Mutating an antibody against the competence protein ComEA

A histidine sits at the end of a helix in ComEA, a competence protein from Oceanospirillales, directly after an arginine and a lysine. This patch lies within the site that an antibody Fv is modelled to recognise. All structures and binding effects described here are computational estimates, and only experiments could confirm them.

Target sequence: MIKHFFTALLVLILSTSSMAFAEGKSAKININTASAKTLDKELKYVGETIAKRIVEYRRKHGNFSSIEELSNVRGIGKKVVEANKKNVVVQ

Starting Fv: VH: QVQLVQSGAEVKKPGASVKVSCKGSGYTFTDYFIHWVRQAPGQRLEWIGEILPKNGNTKYNQKFKGRVTLTVDISASTAYMELSSLRSEDTAVYYCARSDENETFDIWGQGTLVTVSS VL: DVVMTQSPLSLPVTPGEPASISCRSSQSLLTEFGDNDLNWYLQKPGQSPQLLIYGVSNRFSGVPDRFSGSGSGTDFTLKISRVEAEDVGVYYCMQDYQAPWTFGQGTKVEIK

Structure prediction before any mutation:
């Protein structure tokens, strides 16, 4: 009797987890708040070294005022900005 | 040899403007920030602002906002600082310096004395 | 703004003796990556400032090994193990943690 109760509860928990993953799929990356790990994983042509530079740049110089300002970061040129332009916001 | 060479000393009256130049040589001018820093007599060094030559983007110390303009001429490898509405308190040696993304000022210009007196 | 405070402001030293300069910041300079954004400059008489040490303890190219830096967070120290005549001038600490970049008052080192 107790085993069937826990089995039903476990299935319900897994169902809610699946819906949570689907909701996160379309979110744009905020370059003023995203962690270095998130930037490394989510931005095209941005690895660990460049992701750290982005985080350090915004702390030192203040929030990015535009997506184009990413090109002030060493290792980020116009092609990298264009590749990420649709996936990034500067909130 | 990497160097920054600044324009000569200036004497100005209150209310005037001054434009100081800073010419870089021996390196890729567009790859480094150019900063401006001043030192009034007996005072500490004070950061004025920065410009990245490759895109012309500027950041200013809020203390100077509205009175300072930083520009570059990439073809001449030269940065400029213009300071307007001069006062006697603006009497100082004005330096340019370059940095990479880590704000280490590894090369400095020789300094430009700006004297503001009536 | 981050306020940088040096002590002492004047440091007369006998040649060959050690010197020590303290620098304190009004907030921590420790980054999330474990680095501290603290630099040291020397301005020799009649000259522009020159970079000595960056990131607390890294000697810039050409700087003699008698110069060393230490510290973390809000407290930093520059040491000169044996002062030489060419070391006279004003030493500035500078933070590059957060704009505006700010300098200490300076410590004037001179031979007595």
């Amino acid at each position: 009797m107790i085993k069937h109760f826990f089995t039903a509860l476990l299935v319900l928990i897994l169902s809610t987890s699946s819906m949570a993953f689907a909701e996160g799929k379309s979110a744009k990356i905020n370059i003023n708040t995203a962690s270095a790990k998130t930037l490394d994983k989510e931005l095209k042509y941005v690895g660990e070294t460049i992701a750290k530079r982005i985080v350090e740049y915004r702390r030192k110089h203040g929030n990015f005022s535009s997506i184009e300002e990413l090109s002030n970061v060493r290792g980020i040129g116009k092609k990298v900005v264009e590749a990420n332009k649709k996936n990034v916001v500067v909130q | 040899q990497v160097q920054l060479v600044q324009s000569g000393a200036e004497v100005k009256k209150p209310g005037a403007s001054v434009k100081v130049s800073c010419k870089g040589s021996g390196y890729t001018f567009t790859d480094y920030f150019i900063h401006w820093v001043r030192q009034a007599p007996g005072q500490r060094l004070e950061w004025i602002g920065e410009i990245l030559p490759k895109n012309g983007n500027t950041k200013y110390n809020q203390k100077f906002k509205g009175r300072v303009t930083l520009t570059v001429d990439i073809s001449a490898s030269t940065a400029y600082m213009e300071l307007s509405s001069l006062r006697s308190e603006d009497t100082a040696v004005y330096y340019c310096a370059r940095s990479d993304e880590n704000e280490t000022f590894d090369i400095w210009g020789q300094g430009t004395l700006v004297t503001v007196s009536s | 703004d981050v306020v940088m405070t040096q002590s002492p402001l004047s440091l007369p030293v006998t040649p060959g003796e050690p010197a020590s300069i303290s620098c304190r910041s009004s907030q921590s300079l420790l980054t999330e990556f474990g680095d501290n954004d603290l630099n040291w400059y020397l301005q020799k008489p009649g000259q522009s400032p020159q970079l000595l040490i960056y990131g607390v303890s890294n000697r810039f190219s050409g700087v003699p090994d008698r110069f060393s830096g230490s510290g973390s967070g809000t407290d930093f120290t520059l040491k000169i193990s044996r002062v030489e005549a060419e070391d006279v001038g004003v030493y500035y600490c500078m933070q590059d943690y957060q704009a505006p970049w700010t300098f200490g008052q300076g410590t004037k080192v001179e031979i007595k």

Antibody residues carry the prefix H: or L: for the heavy or light chain, while target residues, such as that histidine, His61, have none. Numbering runs sequentially along each chain and follows no antibody scheme.

At the start, the light chain lies along the target helix from Lys52 to His61. The heavy chain also meets His61, and reaches Glu69, Ser71, Asn72 and Arg74. Each round mutates the baseline, meaning the best design so far, and is compared with it.

Round 1 makes H:S99L in CDR-H3, and predicted affinity rises. The serine has no stable target contact, and the leucine only grazes His61. However, H:Phe33 now packs against Tyr57 and His61, and H:Glu50 against His61, although a salt bridge to Arg53 and a hydrogen bond to Lys60 disappear. The larger hydrophobic side chain may act by settling its neighbours around the histidine. This design becomes the baseline.

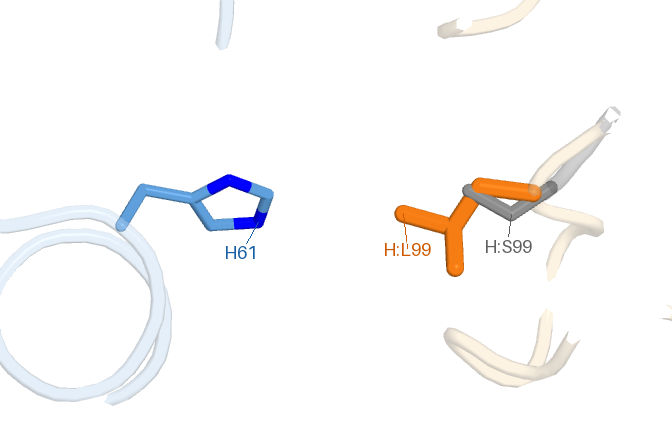
H:S99L beside His61, with the old side chain in gray, the new one in orange and the target in blue. Each close-up shows one of several predicted models, with close polar atoms joined by dashes; the text follows the consensus of the predictions, so the two can differ.

Round 2 tries H:E103L, also in CDR-H3, which is predicted to impair binding severely. The glutamate hydrogen-bonds to His61, something a leucine side chain cannot do. The mutant cannot be placed reliably on the target, so blaming that bond is an inference. The baseline stays.

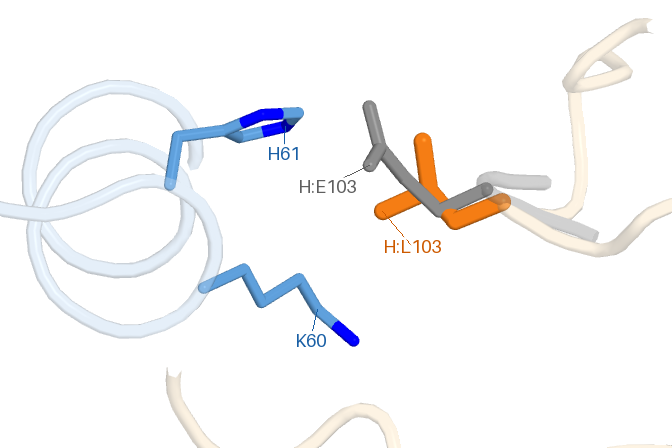
The site of H:E103L, with Lys60 and His61.

In round 3, H:E103Q leaves predicted affinity about the same. Glutamine keeps the hydrogen bond to His61 and rests against Lys60. Set beside the leucine result, this suggests that a polar group matters more here than a negative charge. The mutation is not carried forward.

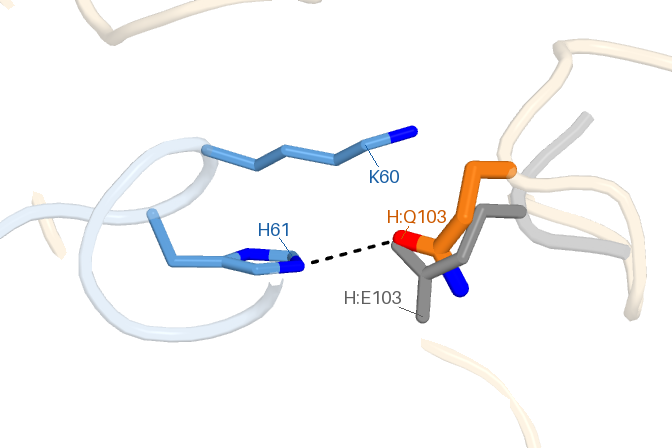
H:E103Q next to Lys60 and His61.

Round 4 combines H:K59V, H:E103Y and L:F33D, and scores far below the baseline. No dependable complex emerges. In the baseline, H:Lys59 bonds to the backbone of His61, Gly62 and Asn63 and pairs with Glu69, H:Glu103 bonds to His61, and L:Phe33 covers Ala36, Lys52, Val55 and Glu56. Each replacement changes the chemistry sharply, so none can be singled out, and all are dropped.

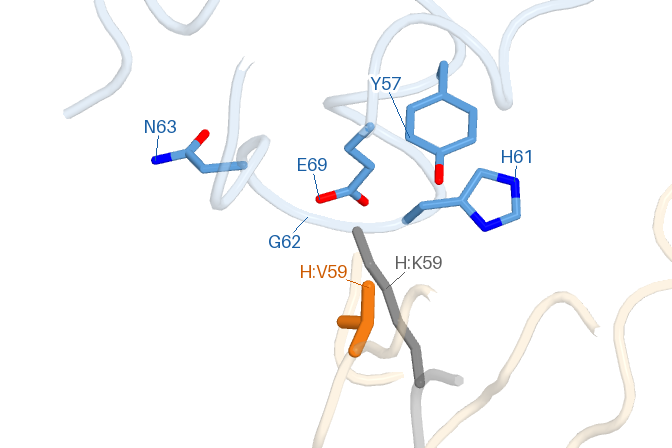
The site of H:K59V, with Tyr57, His61, Gly62, Asn63 and Glu69.

Round 5 introduces L:F33W in CDR-L1, which is predicted to be tolerated, with no clear gain. Tryptophan still lies on Lys52, Val55 and Glu56, though the Ala36 contact goes, as does the packing of L:Thr31 on Arg59. Either aromatic ring seems able to cover this helix face. The baseline keeps phenylalanine.

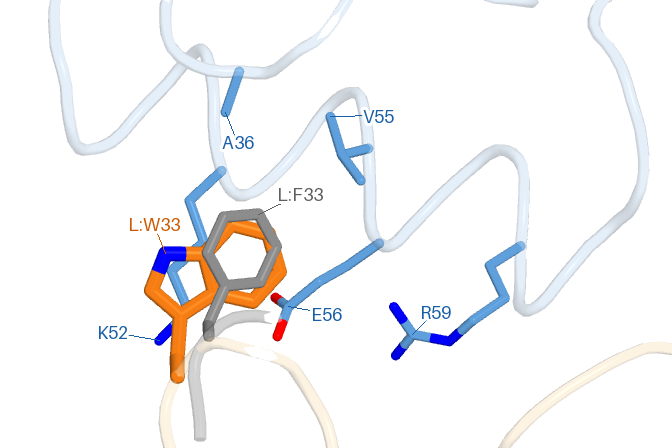
L:F33W among Ala36, Lys52, Val55, Glu56 and Arg59.

Round 6 brings together H:L99Y, H:E101D and L:D96E, and scores about level with the baseline. The tyrosine packs against His61, while the swapped acids keep their respective partners, Arg74 and Lys60. H:Glu103 trades its His61 hydrogen bond for a salt bridge to Lys60 and comes near the like-charged Glu56. Gains and losses may cancel, and nothing is retained.

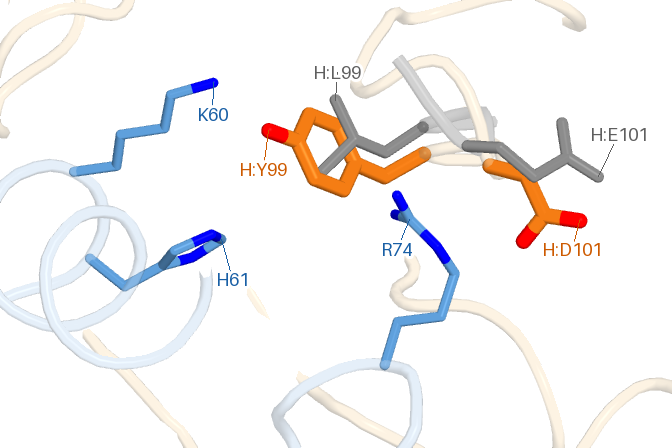
H:E101D and H:L99Y, shown with Lys60, His61 and Arg74.

With H:E50D in CDR-H2, round 7 shows no real change in predicted affinity. Glutamate bonds to and packs against His61, whereas the shorter aspartate hardly reaches it, and H:Phe33 loses its packing too. New links from H:Asn55 to Ser71 and from L:Glu32 to Arg59 may compensate. Glutamate remains.

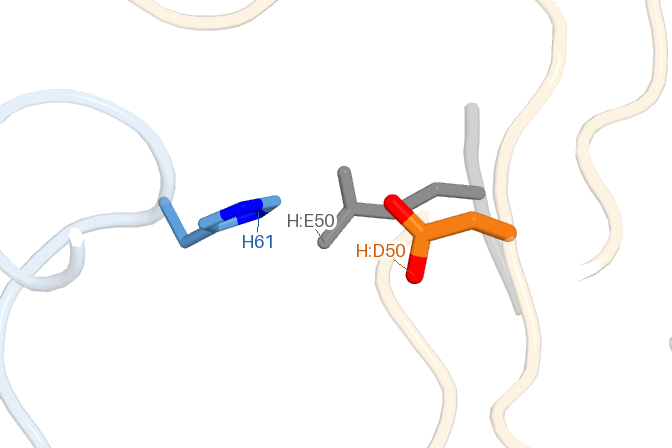
H:E50D alongside His61.

Round 8 makes L:T31V in CDR-L1, and predicted affinity falls. Valine has a similar size but a methyl in place of the hydroxyl, and it only brushes Arg59, where threonine packs. L:Asp37 ends up near the like-charged Glu56, and H:Lys59 loses its bonds to the target backbone. The hydroxyl may help seat the Fv as a whole, and threonine stays.

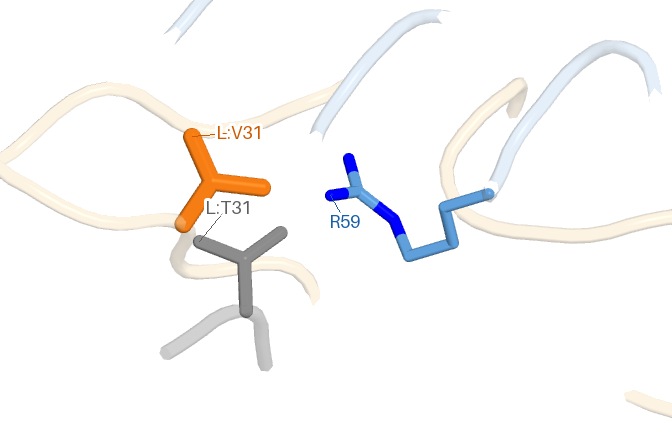
L:T31V next to Arg59.

Round 9 tests L:D96W in CDR-L3, which is expected to hurt binding. A salt bridge to Lys60 gives way to packing on the same lysine. The backbone bond between L:Ala99 and Lys60 is lost, along with the bond from H:Glu103 to His61, suggesting that the bulky ring disturbs its neighbours. The mutation is discarded.

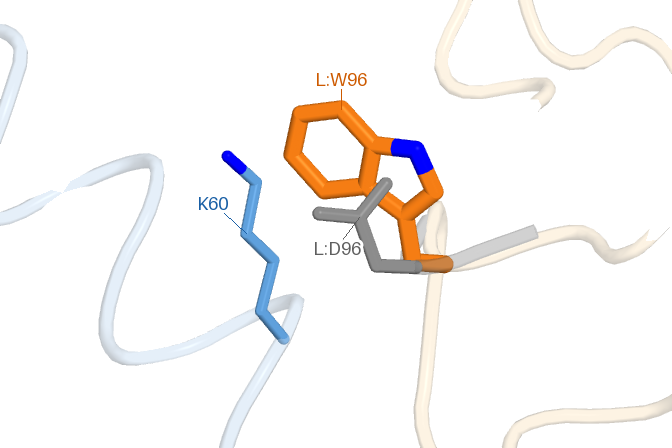
L:D96W beside Lys60.

In round 10, H:N57T in CDR-H2 is predicted to improve binding. In the baseline, asparagine only skims Glu69 and Asn72, whereas threonine hydrogen-bonds to Asn72. Its short, branched side chain probably holds the hydroxyl in a useful place, enough to outweigh the loss of the H:Lys59 bonds to the His61 and Gly62 backbone. H:N57T joins H:S99L in the baseline.

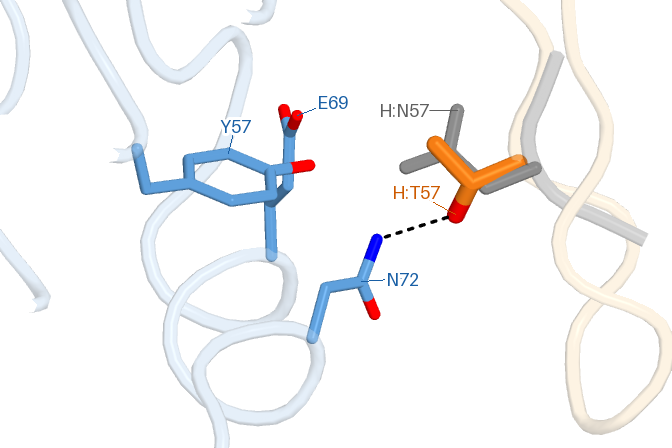
H:N57T with Tyr57, Glu69 and Asn72.

Round 11 applies H:E101D, H:E103L and L:V56A, and predicted affinity falls steeply. H:Asp101 gains a salt bridge to Arg74, and neither L:Val56 nor its replacement holds a target contact. H:Leu103 rests on Lys60 without bonding to His61, while L:Ala99 loses its bond to Lys60 and L:Trp101 its packing on His61. Round 2 makes the leucine the likeliest cause. The baseline is unchanged.

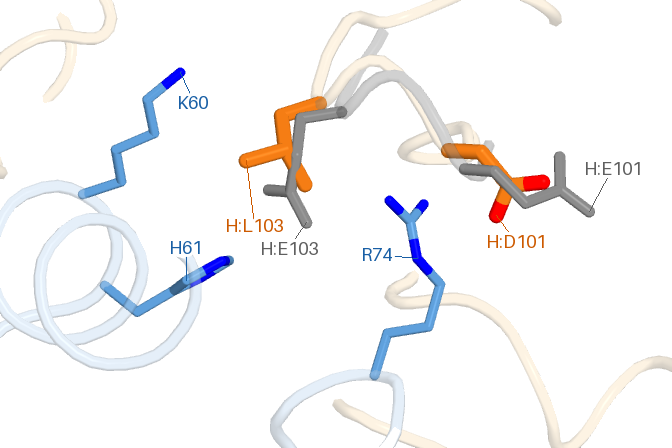
H:E103L and H:E101D, with Lys60, His61 and Arg74.

Round 12 groups L:T31N, L:D37N and L:Y97S, a set predicted to be highly damaging. L:Asn31 bonds to Glu56 instead of packing on Arg59. L:Asn37 still contacts Lys60, but cannot form the aspartate's salt bridges to Arg59 and Lys60. L:Ser97 loses the tyrosine's packing and backbone bond to Arg59. The common thread is a loosened hold on that arginine, though the individual effects cannot be separated. None is kept.

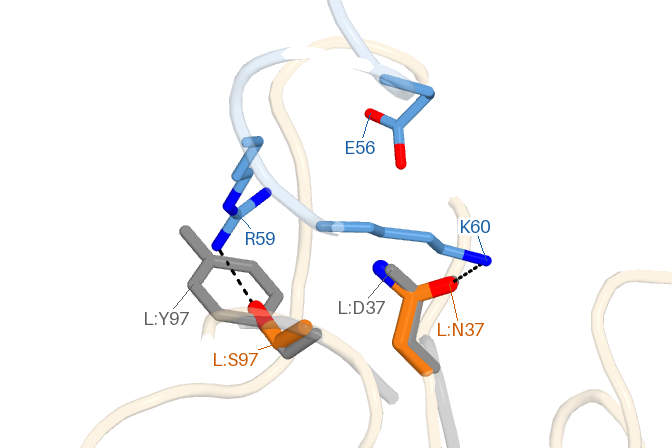
L:D37N and L:Y97S near Glu56, Arg59 and Lys60.

Round 13 combines H:E101D, L:D96N and L:A99P, and scores above the baseline. H:Asp101 adds a salt bridge to Arg74, while L:Asn96 gives up the one to Lys60. L:Pro99 exchanges alanine's backbone bond for packing against Lys60 and His61, and its ring may stiffen CDR-L3. H:Lys59 also regains its bonds to the His61 and Gly62 backbone. The credit belongs to the set, and all three enter the baseline.

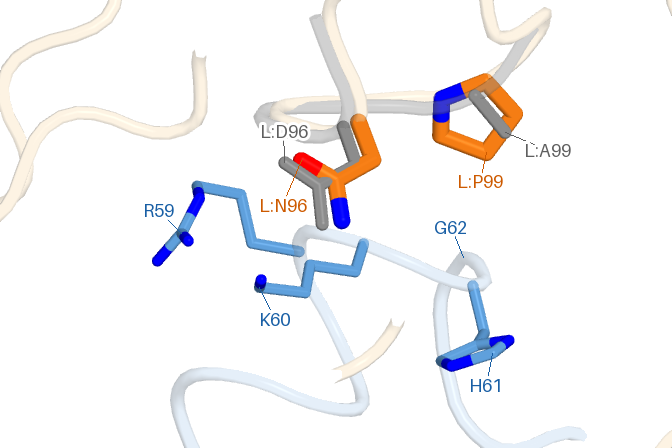
L:A99P and L:D96N, with Arg59, Lys60, His61 and Gly62.

Round 14 makes L:N96Y, L:Y97E and L:P99T, together expected to hurt binding badly. Locally the contacts look reasonable: L:Tyr96 lies on Lys60, L:Glu97 pairs with Arg59, and L:Thr99 packs on His61, though no longer on Lys60. Yet L:Asp37 loses its salt bridge to Arg59, and H:Glu103 lets go of His61. The new contacts may displace more valuable ones. The baseline stands.

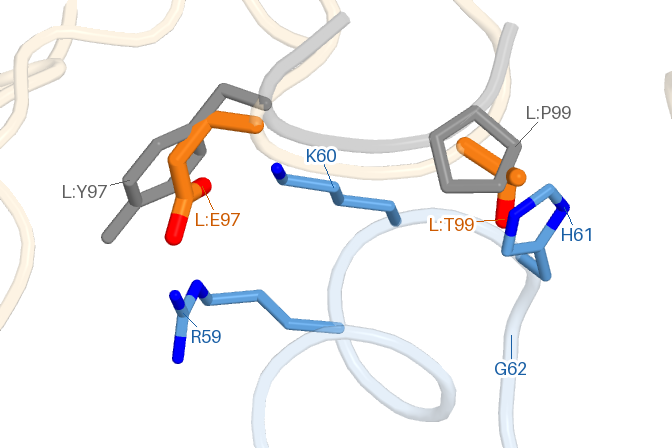
L:P99T and L:Y97E beside Arg59, Lys60, His61 and Gly62.

Round 15 is the reversion H:D101E, and predicted affinity holds roughly steady. Aspartate packs and pairs with Arg74, while glutamate scarcely meets it. That salt bridge therefore seems to add little, which points to the light-chain pair as the source of the gain in round 13. Aspartate stays.

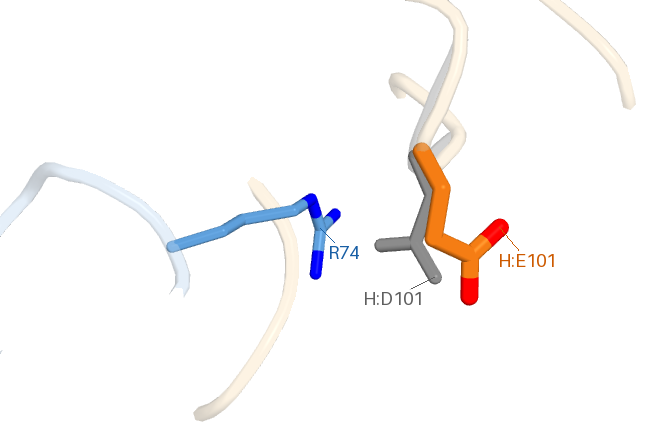
H:D101E next to Arg74.

Round 16 repeats H:E50D on the present baseline, where it is predicted to impair binding. Again the shorter acid loses its hold on His61, as does H:Phe33. H:Thr57 gains packing on Glu69, but the new polar links of round 7 do not appear, which may explain why the same mutation fares differently on a different background. Glutamate is retained.

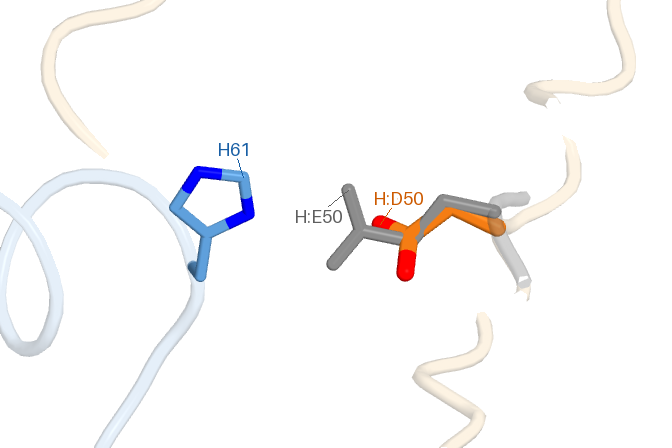
H:E50D shown with His61.

Round 17 joins H:T57N, H:K59N and L:D37W, and predicted affinity falls sharply. H:Asn57 bonds to Glu69 instead of Asn72. H:Asn59, shorter than lysine and uncharged, loses the bonds to the target backbone and the Glu69 salt bridge. L:Trp37 contacts Glu56 and Lys60 but forfeits the salt bridges to Arg59 and Lys60. Losing charge pairs on both chains plausibly contributes, and the set is rejected.

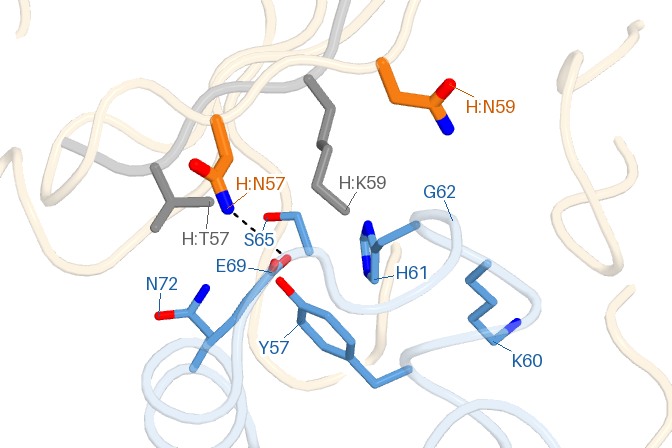
H:K59N and H:T57N, with target residues including His61, Gly62, Glu69 and Asn72.

The best design overall is the one from round 13, carrying H:S99L, H:N57T, H:E101D, L:D96N and L:A99P. It scores far above the starting Fv, and its interface is predicted with confidence.

Final Fv: VH: QVQLVQSGAEVKKPGASVKVSCKGSGYTFTDYFIHWVRQAPGQRLEWIGEILPKNGTTKYNQKFKGRVTLTVDISASTAYMELSSLRSEDTAVYYCARLDDNETFDIWGQGTLVTVSS VL: DVVMTQSPLSLPVTPGEPASISCRSSQSLLTEFGDNDLNWYLQKPGQSPQLLIYGVSNRFSGVPDRFSGSGSGTDFTLKISRVEAEDVGVYYCMQNYQPPWTFGQGTKVEIK

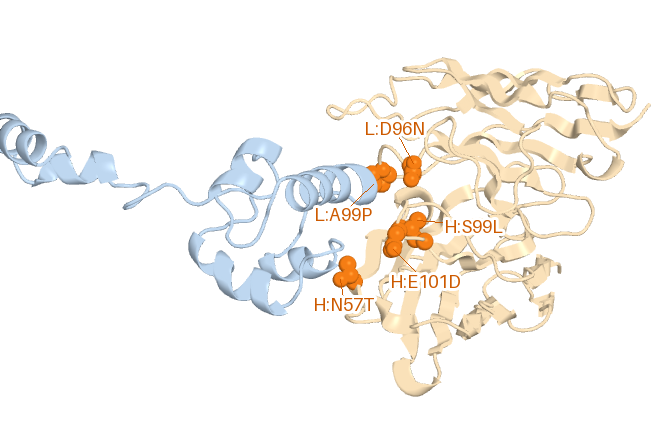
The whole final complex, with the target in pale blue, the antibody in pale orange and side chains that differ from the start as orange spheres.

The predictions favor a binder that closely surrounds Arg59, Lys60 and His61. Around the histidine, they prefer polar side chains with enough reach: H:Glu50, and H:Glu103 or its glutamine counterpart. H:Phe33, L:Pro99 and L:Trp101 supply packing, apparently supported by H:Leu99. On the basic side, the favored design pairs L:Asp37 with Arg59 and Lys60 and sets L:Thr31 and L:Tyr97 against the arginine.

Further out, the predictions favor an aromatic ring such as L:Phe33 on the helix face, the hydroxyl of H:Thr57 at Asn72, and probably the long, positive H:Lys59 between the target backbone and Glu69, although that lysine is only mutated in combinations. Not every salt bridge appears necessary, since the one to Arg74 is dispensable and neutral L:Asn96 serves alongside L:Pro99. The changes they disfavor are leucine in place of H:Glu103, valine in place of L:Thr31, a bulky ring in place of L:Asn96, a shortened H:Glu50 in the final design, and combinations that strip Arg59 of its existing partners.